# Tuning a minibinder against a thioredoxin

The target is a thioredoxin from Syntrophaceae, a member of a family of small proteins that carry out thiol-disulfide exchange. The binding site takes in the region around its pair of cysteines, several neighboring loops and a short stretch of strand.

Target sequence: MDVNQNELRKLAVVTPGLETQSEADFRKALSGGKPMVVDFGSNSCIPCRQLRPVLQTIRKDYAGKLEVLIIDIRNNQKLAAEYQIQMIPTVVFFDPAGKEVFRHQGFMSEEKVKDQLTKMRVV

The starting binder, 63 residues long: EPKYFTKAAIEIIDGELMYVISLFDENGVLLAQGLFPVAEPENEKKFKRTLKKVRKRYGHDIN

Structure prediction before any mutation:
């Protein structure tokens, strides 16, 4: 009996407790008066899965100061198209007025995320 | 200046046939992917357009 290695890898890299968010969550956070970091990605994308523990740490370290959302592009195709998401992960940074101020295509380390947040005066 | 490598292929990912663009750093670490299901009619055009943009921005292919 063949073992499905892709299924096993998916199970091994899934970080417990970090759920993806909806377009409704995105719209609510966008108008919520806090800065926001949005990760557009997919469970089928290896660097996307590697980014999730980084974003868990950011969410914890910036609790109350920052909204951190993880959006699955397969389940949110219209939203992904609106922001012209092509390569994933794409990490998009919004100021408290809901304006996109920066984006990065590809994996971002915790250090690079924190550096960008410092530039945005999120402390 | 950092070097990047781009690979374009058709692959089966999670049982689904996909056009795949992969972006690697100079050490071979996979940084980003473009995943375009072949079953969607517009995805061949999206794949080609995205690949052109990635090659222009990052400047290198894996041969």

Nothing here is measured at the bench: every structure and every effect on binding comes from a prediction model.

At the start, the binder's third strand runs along the site, with L31 and Q33 making backbone hydrogen bonds to target F107 and I88. The Q33 side chain also hydrogen bonds to the backbone of target I46. Binder I21, A32, T50 and V54 gather around target M87, while binder L30 rests on target I46 and P47, and binder L35 on target S44 and C45. Binder D14 hydrogen bonds to target S44, and binder E16 forms a salt bridge with target R74.

Each candidate adds mutations to the template, meaning the best design so far, and is compared with it. All mutations are in the binder.

1. S22H in the second strand and N43S in the helix give a predicted gain. Neither position holds a steady contact with the target, before or after, but binder E40 picks up a salt bridge to target R74. The benefit may be indirect, and it cannot be assigned to either mutation. This candidate becomes the template.

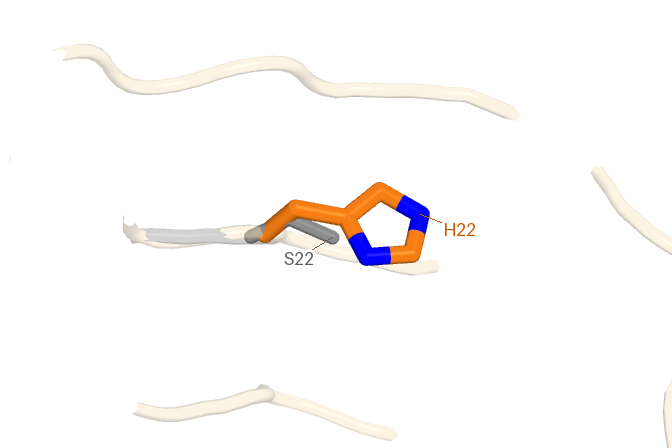
S22H, with the old side chain in gray and the new one in orange; target residues, blue in these close-ups, are too distant to appear here. Each close-up shows one of several predicted models, with close polar atoms joined by dashes; the text counts only contacts that most of the models share.

2. With M18H, F36Y and T50L, predicted binding is sharply reduced. Position 18 loses its faint contact with target R74, Y36 only grazes target Q86 as F36 did, and L50 still lies against target Q86 and M87. Elsewhere, binder E16 and E40 both lose their salt bridges to target R74, and binder V54 leaves target M87. Those losses could explain the drop, though which mutation causes them is unclear. The template stays.

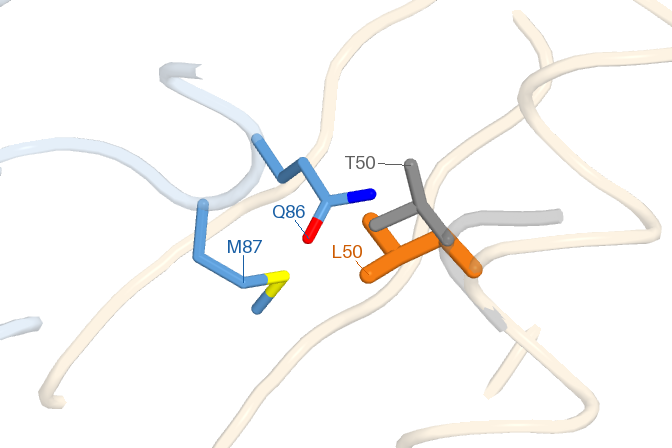
T50L beside target Q86 and M87.

3. L23R, L31W and K53D leave predicted binding essentially unchanged. R23 now leans on target M87, W31 adds side-chain contact with target F107 while keeping the backbone bond, and D53 hydrogen bonds to target Q86. Binder Q33 also reaches target C45. A busier interface is not necessarily a better one, and none of the three is kept.

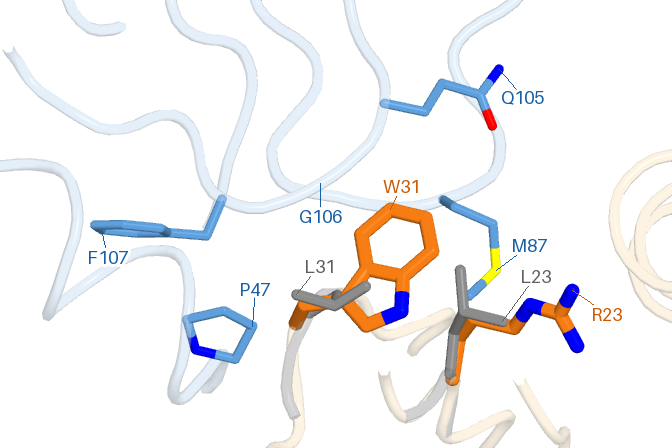
L31W and L23R with target P47, M87, Q105, G106 and F107.

4. Q33V, in the third strand, brings a large predicted loss. Valine keeps the backbone pairing with target I88 and sits against target C45 and P47, but it has no amide to hydrogen bond with the backbone of target I46. Binder L30 also slips off target I46, binder L35 leaves target S44, and binder D14 trades target S44 for R74. The glutamine seems to anchor this whole side of the interface, and the template retains it.

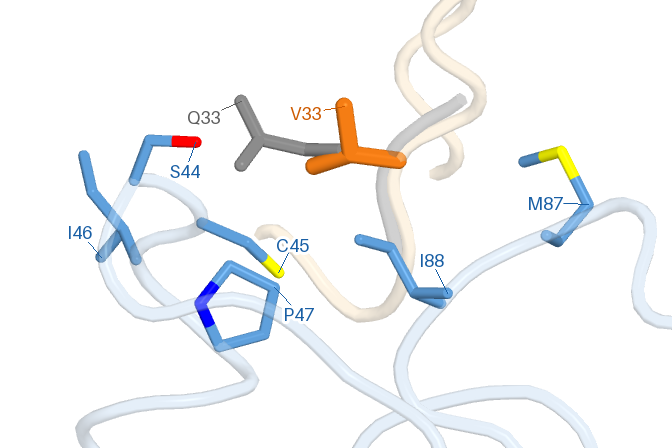
Q33V among target S44, C45, I46, P47, M87 and I88.

5. The G34R candidate is predicted to bind more weakly. Glycine in this third-strand position hardly meets the target, whereas arginine lies against target I73 and M87 and hydrogen bonds to the backbone of target I85 and Q86. Binder K46 gains a hydrogen bond to target Q77, but binder T50 loses its hold on target Q86 and M87. The long side chain probably displaces packing worth more than it adds. G34 remains.

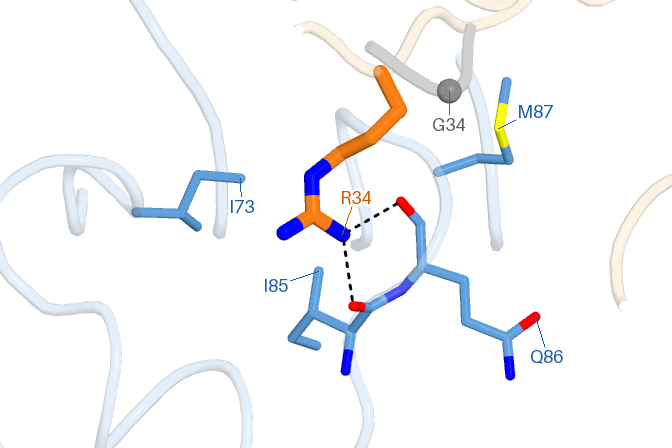
G34R with target I73, I85, Q86 and M87.

6. K53R makes no real difference to predicted binding. On the helix, lysine only brushes target Q86, while arginine rests against it and forms a hydrogen bond. Aspartate made a bond to the same residue in candidate 3, also without a net benefit, perhaps because water serves Q86 about as well. The mutation is not adopted.

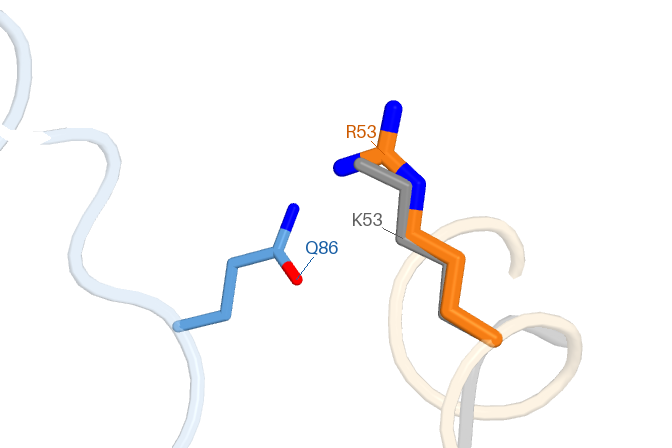
K53R next to target Q86.

7. Combining D14K, L35Y and Y58K produces a large predicted loss. K14 drops the hydrogen bond to target S44, Y35 abandons target S44 and C45 to graze Q86, and position 58 shifts its light touch from target Q105 to H104. Binder F36 gains contact with target Q86, but the E16 salt bridge goes, as do the contacts of binder L30 and Q33 with target I46. The binder appears to lose its grip around the cysteines, so the template stands.

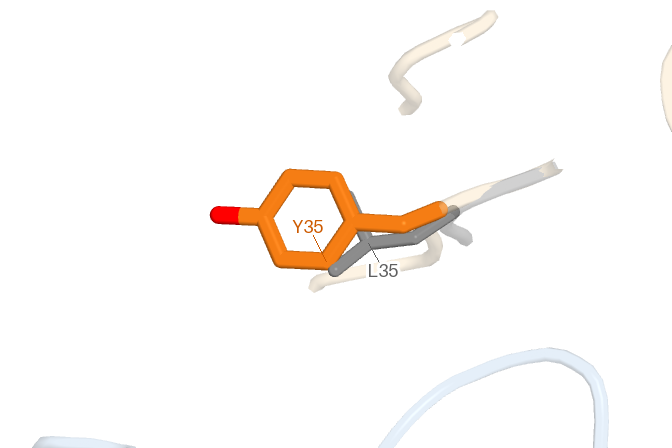
L35Y, with the old binder laid onto the new pose and no target residue near enough to draw.

8. E16D is predicted to bind much more weakly. Aspartate in this second-strand position still forms the salt bridge to target R74, so the contacts do not explain the result. One possibility is that a side chain one carbon shorter reaches the arginine only with strain; aspartate is also less at home in a strand. Glutamate stays.

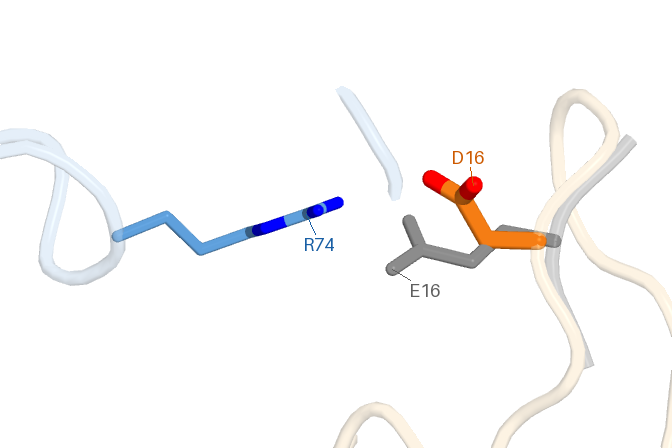
E16D facing target R74.

9. For D14Y, A32L and K53N, predicted binding is greatly reduced. The model cannot place this binder with confidence, so its new contacts are unknown. In the template, D14 bonds to target S44, A32 sits against target M87, and K53 skims target Q86. Crowding by leucine at 32 is a plausible cause, but it is not tested alone. All three are dropped.

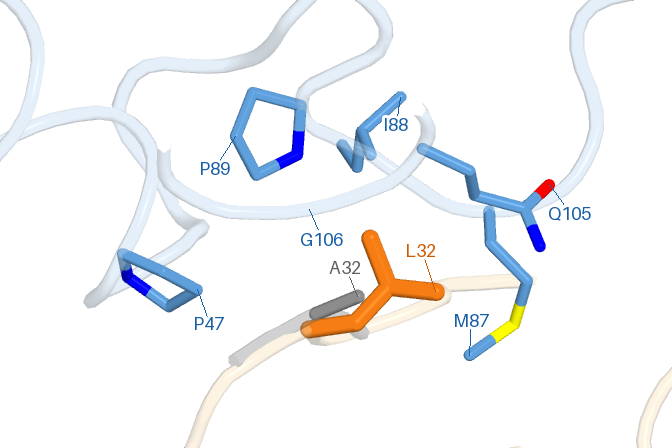
A32L, laid onto the earlier design's pose, with target P47, M87, I88, P89, Q105 and G106.

10. E1D, K45R and K53A together improve predicted binding. Binder positions 1 and 45, at the N-terminus and in the helix, have no lasting target contact in either form, and A53 brushes target Q86 just as lysine did. The contacts offer no explanation, and the credit belongs to the set. All three enter the template.

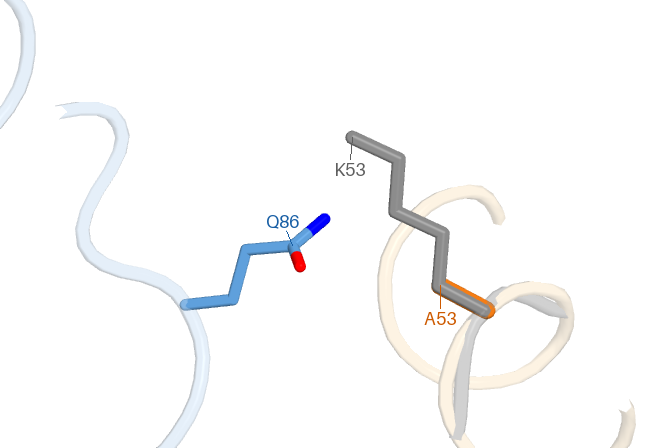
K53A near target Q86, with the old binder laid onto the new pose.

11. I21S results in a predicted loss. Serine still touches target M87 from the second strand, but it is small and polar where isoleucine offers a broad, oily surface. It likely covers the methionine less well, and I21 is retained.

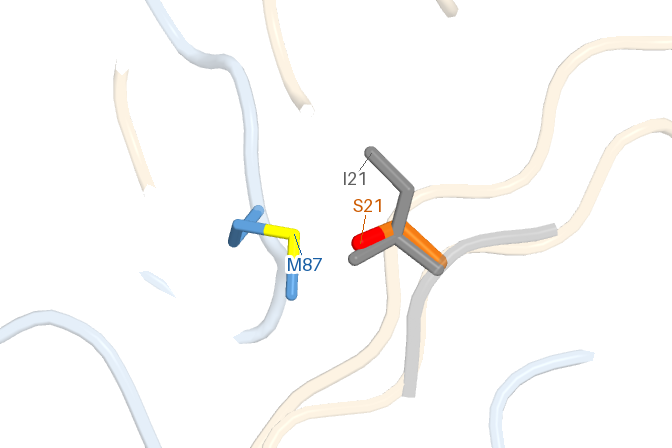
I21S against target M87.

12. A candidate carrying L23W, Q33F and E40K is predicted to bind far more weakly. No reliable pose emerges. L23 had only slight contact with target M87, but phenylalanine cannot make the Q33 side-chain bond to target I46, and lysine puts a positive charge where E40 paired with target R74. Either could be costly, and the template is left as it is.

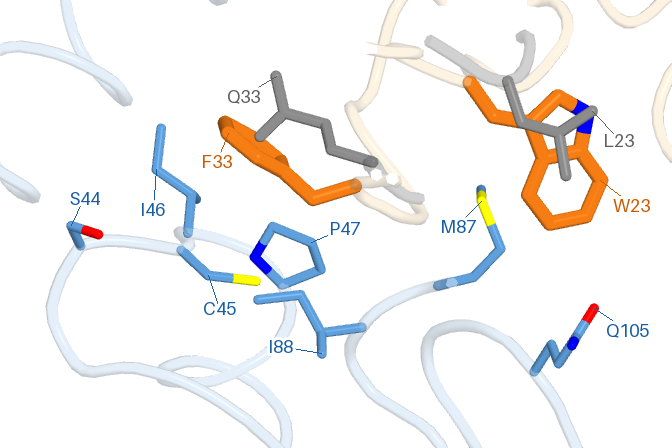
Q33F and L23W with target S44, C45, I46, P47, M87, I88 and Q105.

13. I21Y, Q33R and L35K add up to a large predicted loss. The binder's position on the target becomes uncertain. The original residues covered target M87, I46, P47, S44 and C45, a largely nonpolar surface that probably suits two long, positively charged side chains poorly. These mutations go no further.

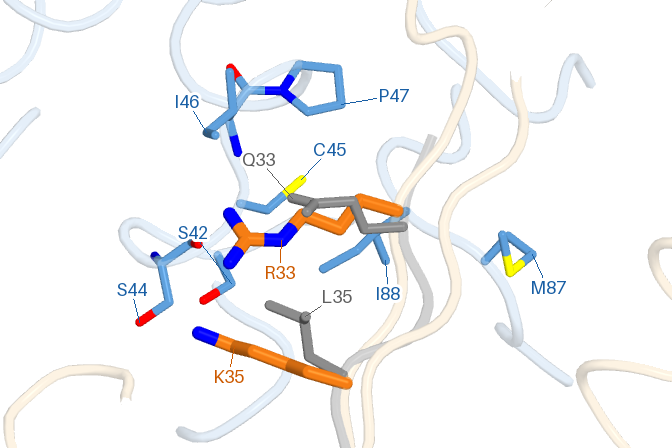
Q33R and L35K, laid onto the earlier design's pose, near target S44, C45, I46, P47, M87 and I88.

14. After R57V, predicted binding is about the same. The helix arginine only grazes target Q105, and valine makes no steady contact at all. That fringe contact seems to count for little, and the template keeps R57.

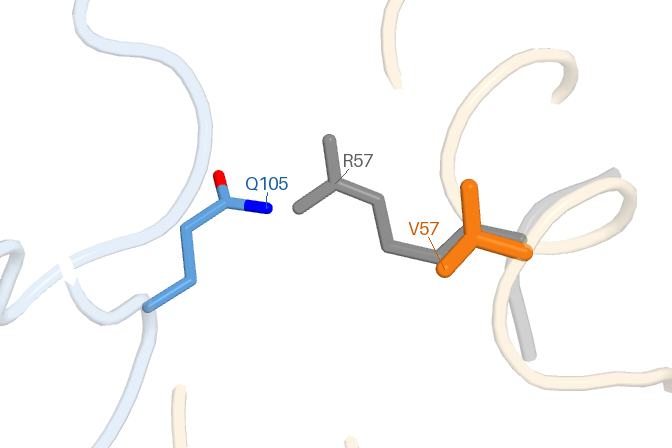
R57V near target Q105.

15. I21V, L30W and P37A reduce predicted binding severely. The model finds no dependable placement. In the template, these positions lie against target M87, the I46 and P47 pair, and R74, respectively. Two side chains shrink and one grows considerably, so either lost packing or crowding could be responsible. None is carried forward.

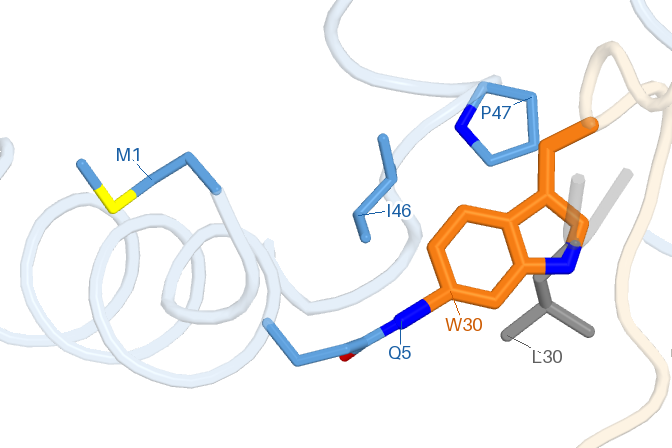
L30W with target M1, Q5, I46 and P47.

16. With V29E, L30V and T50V, the binder is predicted to bind more weakly. Loop position 29 stays clear of the target, and V50 preserves the contacts with target Q86 and M87. The shorter V30 still touches target P47 but no longer reaches I46. That makes it the likeliest cause, although it is not isolated. The template holds.

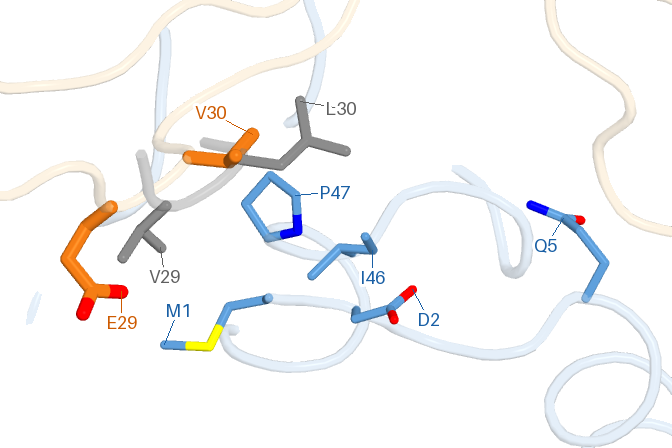
L30V and V29E with target M1, D2, Q5, I46 and P47.

17. Pairing L31Y with A32V leads to a large predicted loss. The resulting pose is too uncertain to read. L31 supplied a backbone bond to target F107, and A32 nestled against target M87. Since tryptophan was tolerated at 31 in candidate 3, and candidate 9 also enlarged A32, suspicion falls on limited room at 32. Neither mutation is kept.

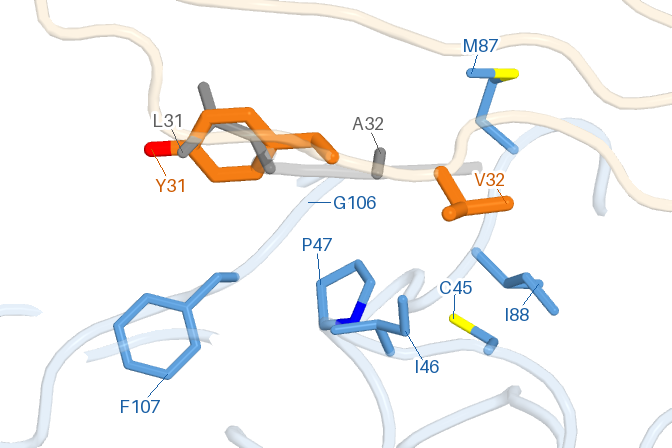
L31Y and A32V, laid onto the earlier design's pose, with target C45, I46, P47, M87, I88, G106 and F107.

18. L31A is predicted to bind more tightly. The bond to target F107 survives, since it uses only the backbone. Binder Y4 gains a hydrogen bond to the backbone of target Q105, and binder L23 now rests on target M87. Removing the leucine may let neighboring parts settle closer, though the tolerance of tryptophan here suggests that size is not the whole story. This candidate becomes the template.

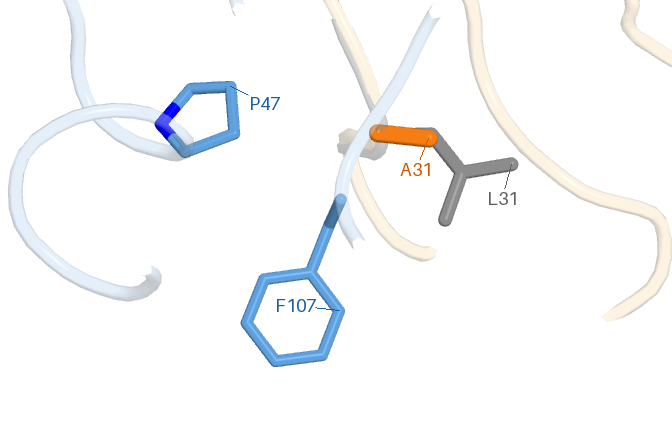
L31A beside target P47 and F107.

Candidate 18 is the best design overall, carrying E1D, S22H, L31A, N43S, K45R and K53A. Its modelled interface is confident, and it shows a large predicted gain over the start.

Final sequence: DPKYFTKAAIEIIDGELMYVIHLFDENGVLAAQGLFPVAEPESERKFKRTLKAVRKRYGHDIN

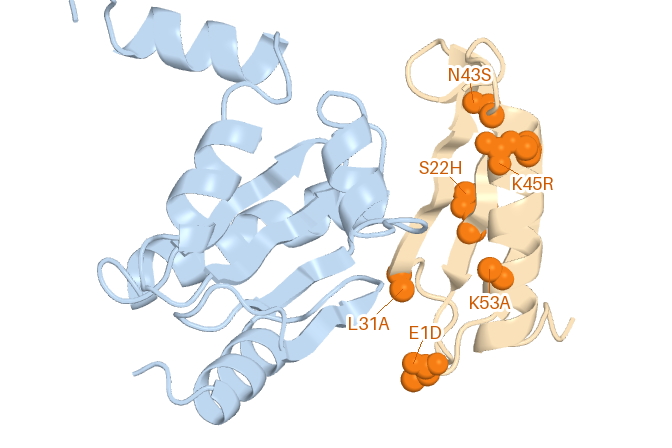
The final complex, with the target in pale blue, the binder in pale orange and side chains that differ from the start as orange spheres.

## What this target wants

The predictions favor a binder strand that pairs with the backbone of target F107 and I88. Along it, they favor alanine at 31, glutamine at 33 to bond with target I46, glycine at 34 and, less certainly, alanine at 32.

Target M87 is best served by a mostly nonpolar cradle of binder I21, L23, A32, T50 and V54. Leucines at binder positions 30 and 35 cover the target's stretch from S44 to P47. Around this core, the favored design has D14 bonding to target S44 and glutamates at 16 and 40 pairing with target R74. At the edge, binder Y4 and Y58 bond to target Q105, and binder P2 rests on target H104.

The predictions argue against replacing binder Q33, shortening E16, making I21 small and polar, or putting a long side chain at 34. Extra hydrogen bonds from position 53 to target Q86 bring no predicted benefit, and new contacts look like a poor trade when they displace the packing on target M87 or I46.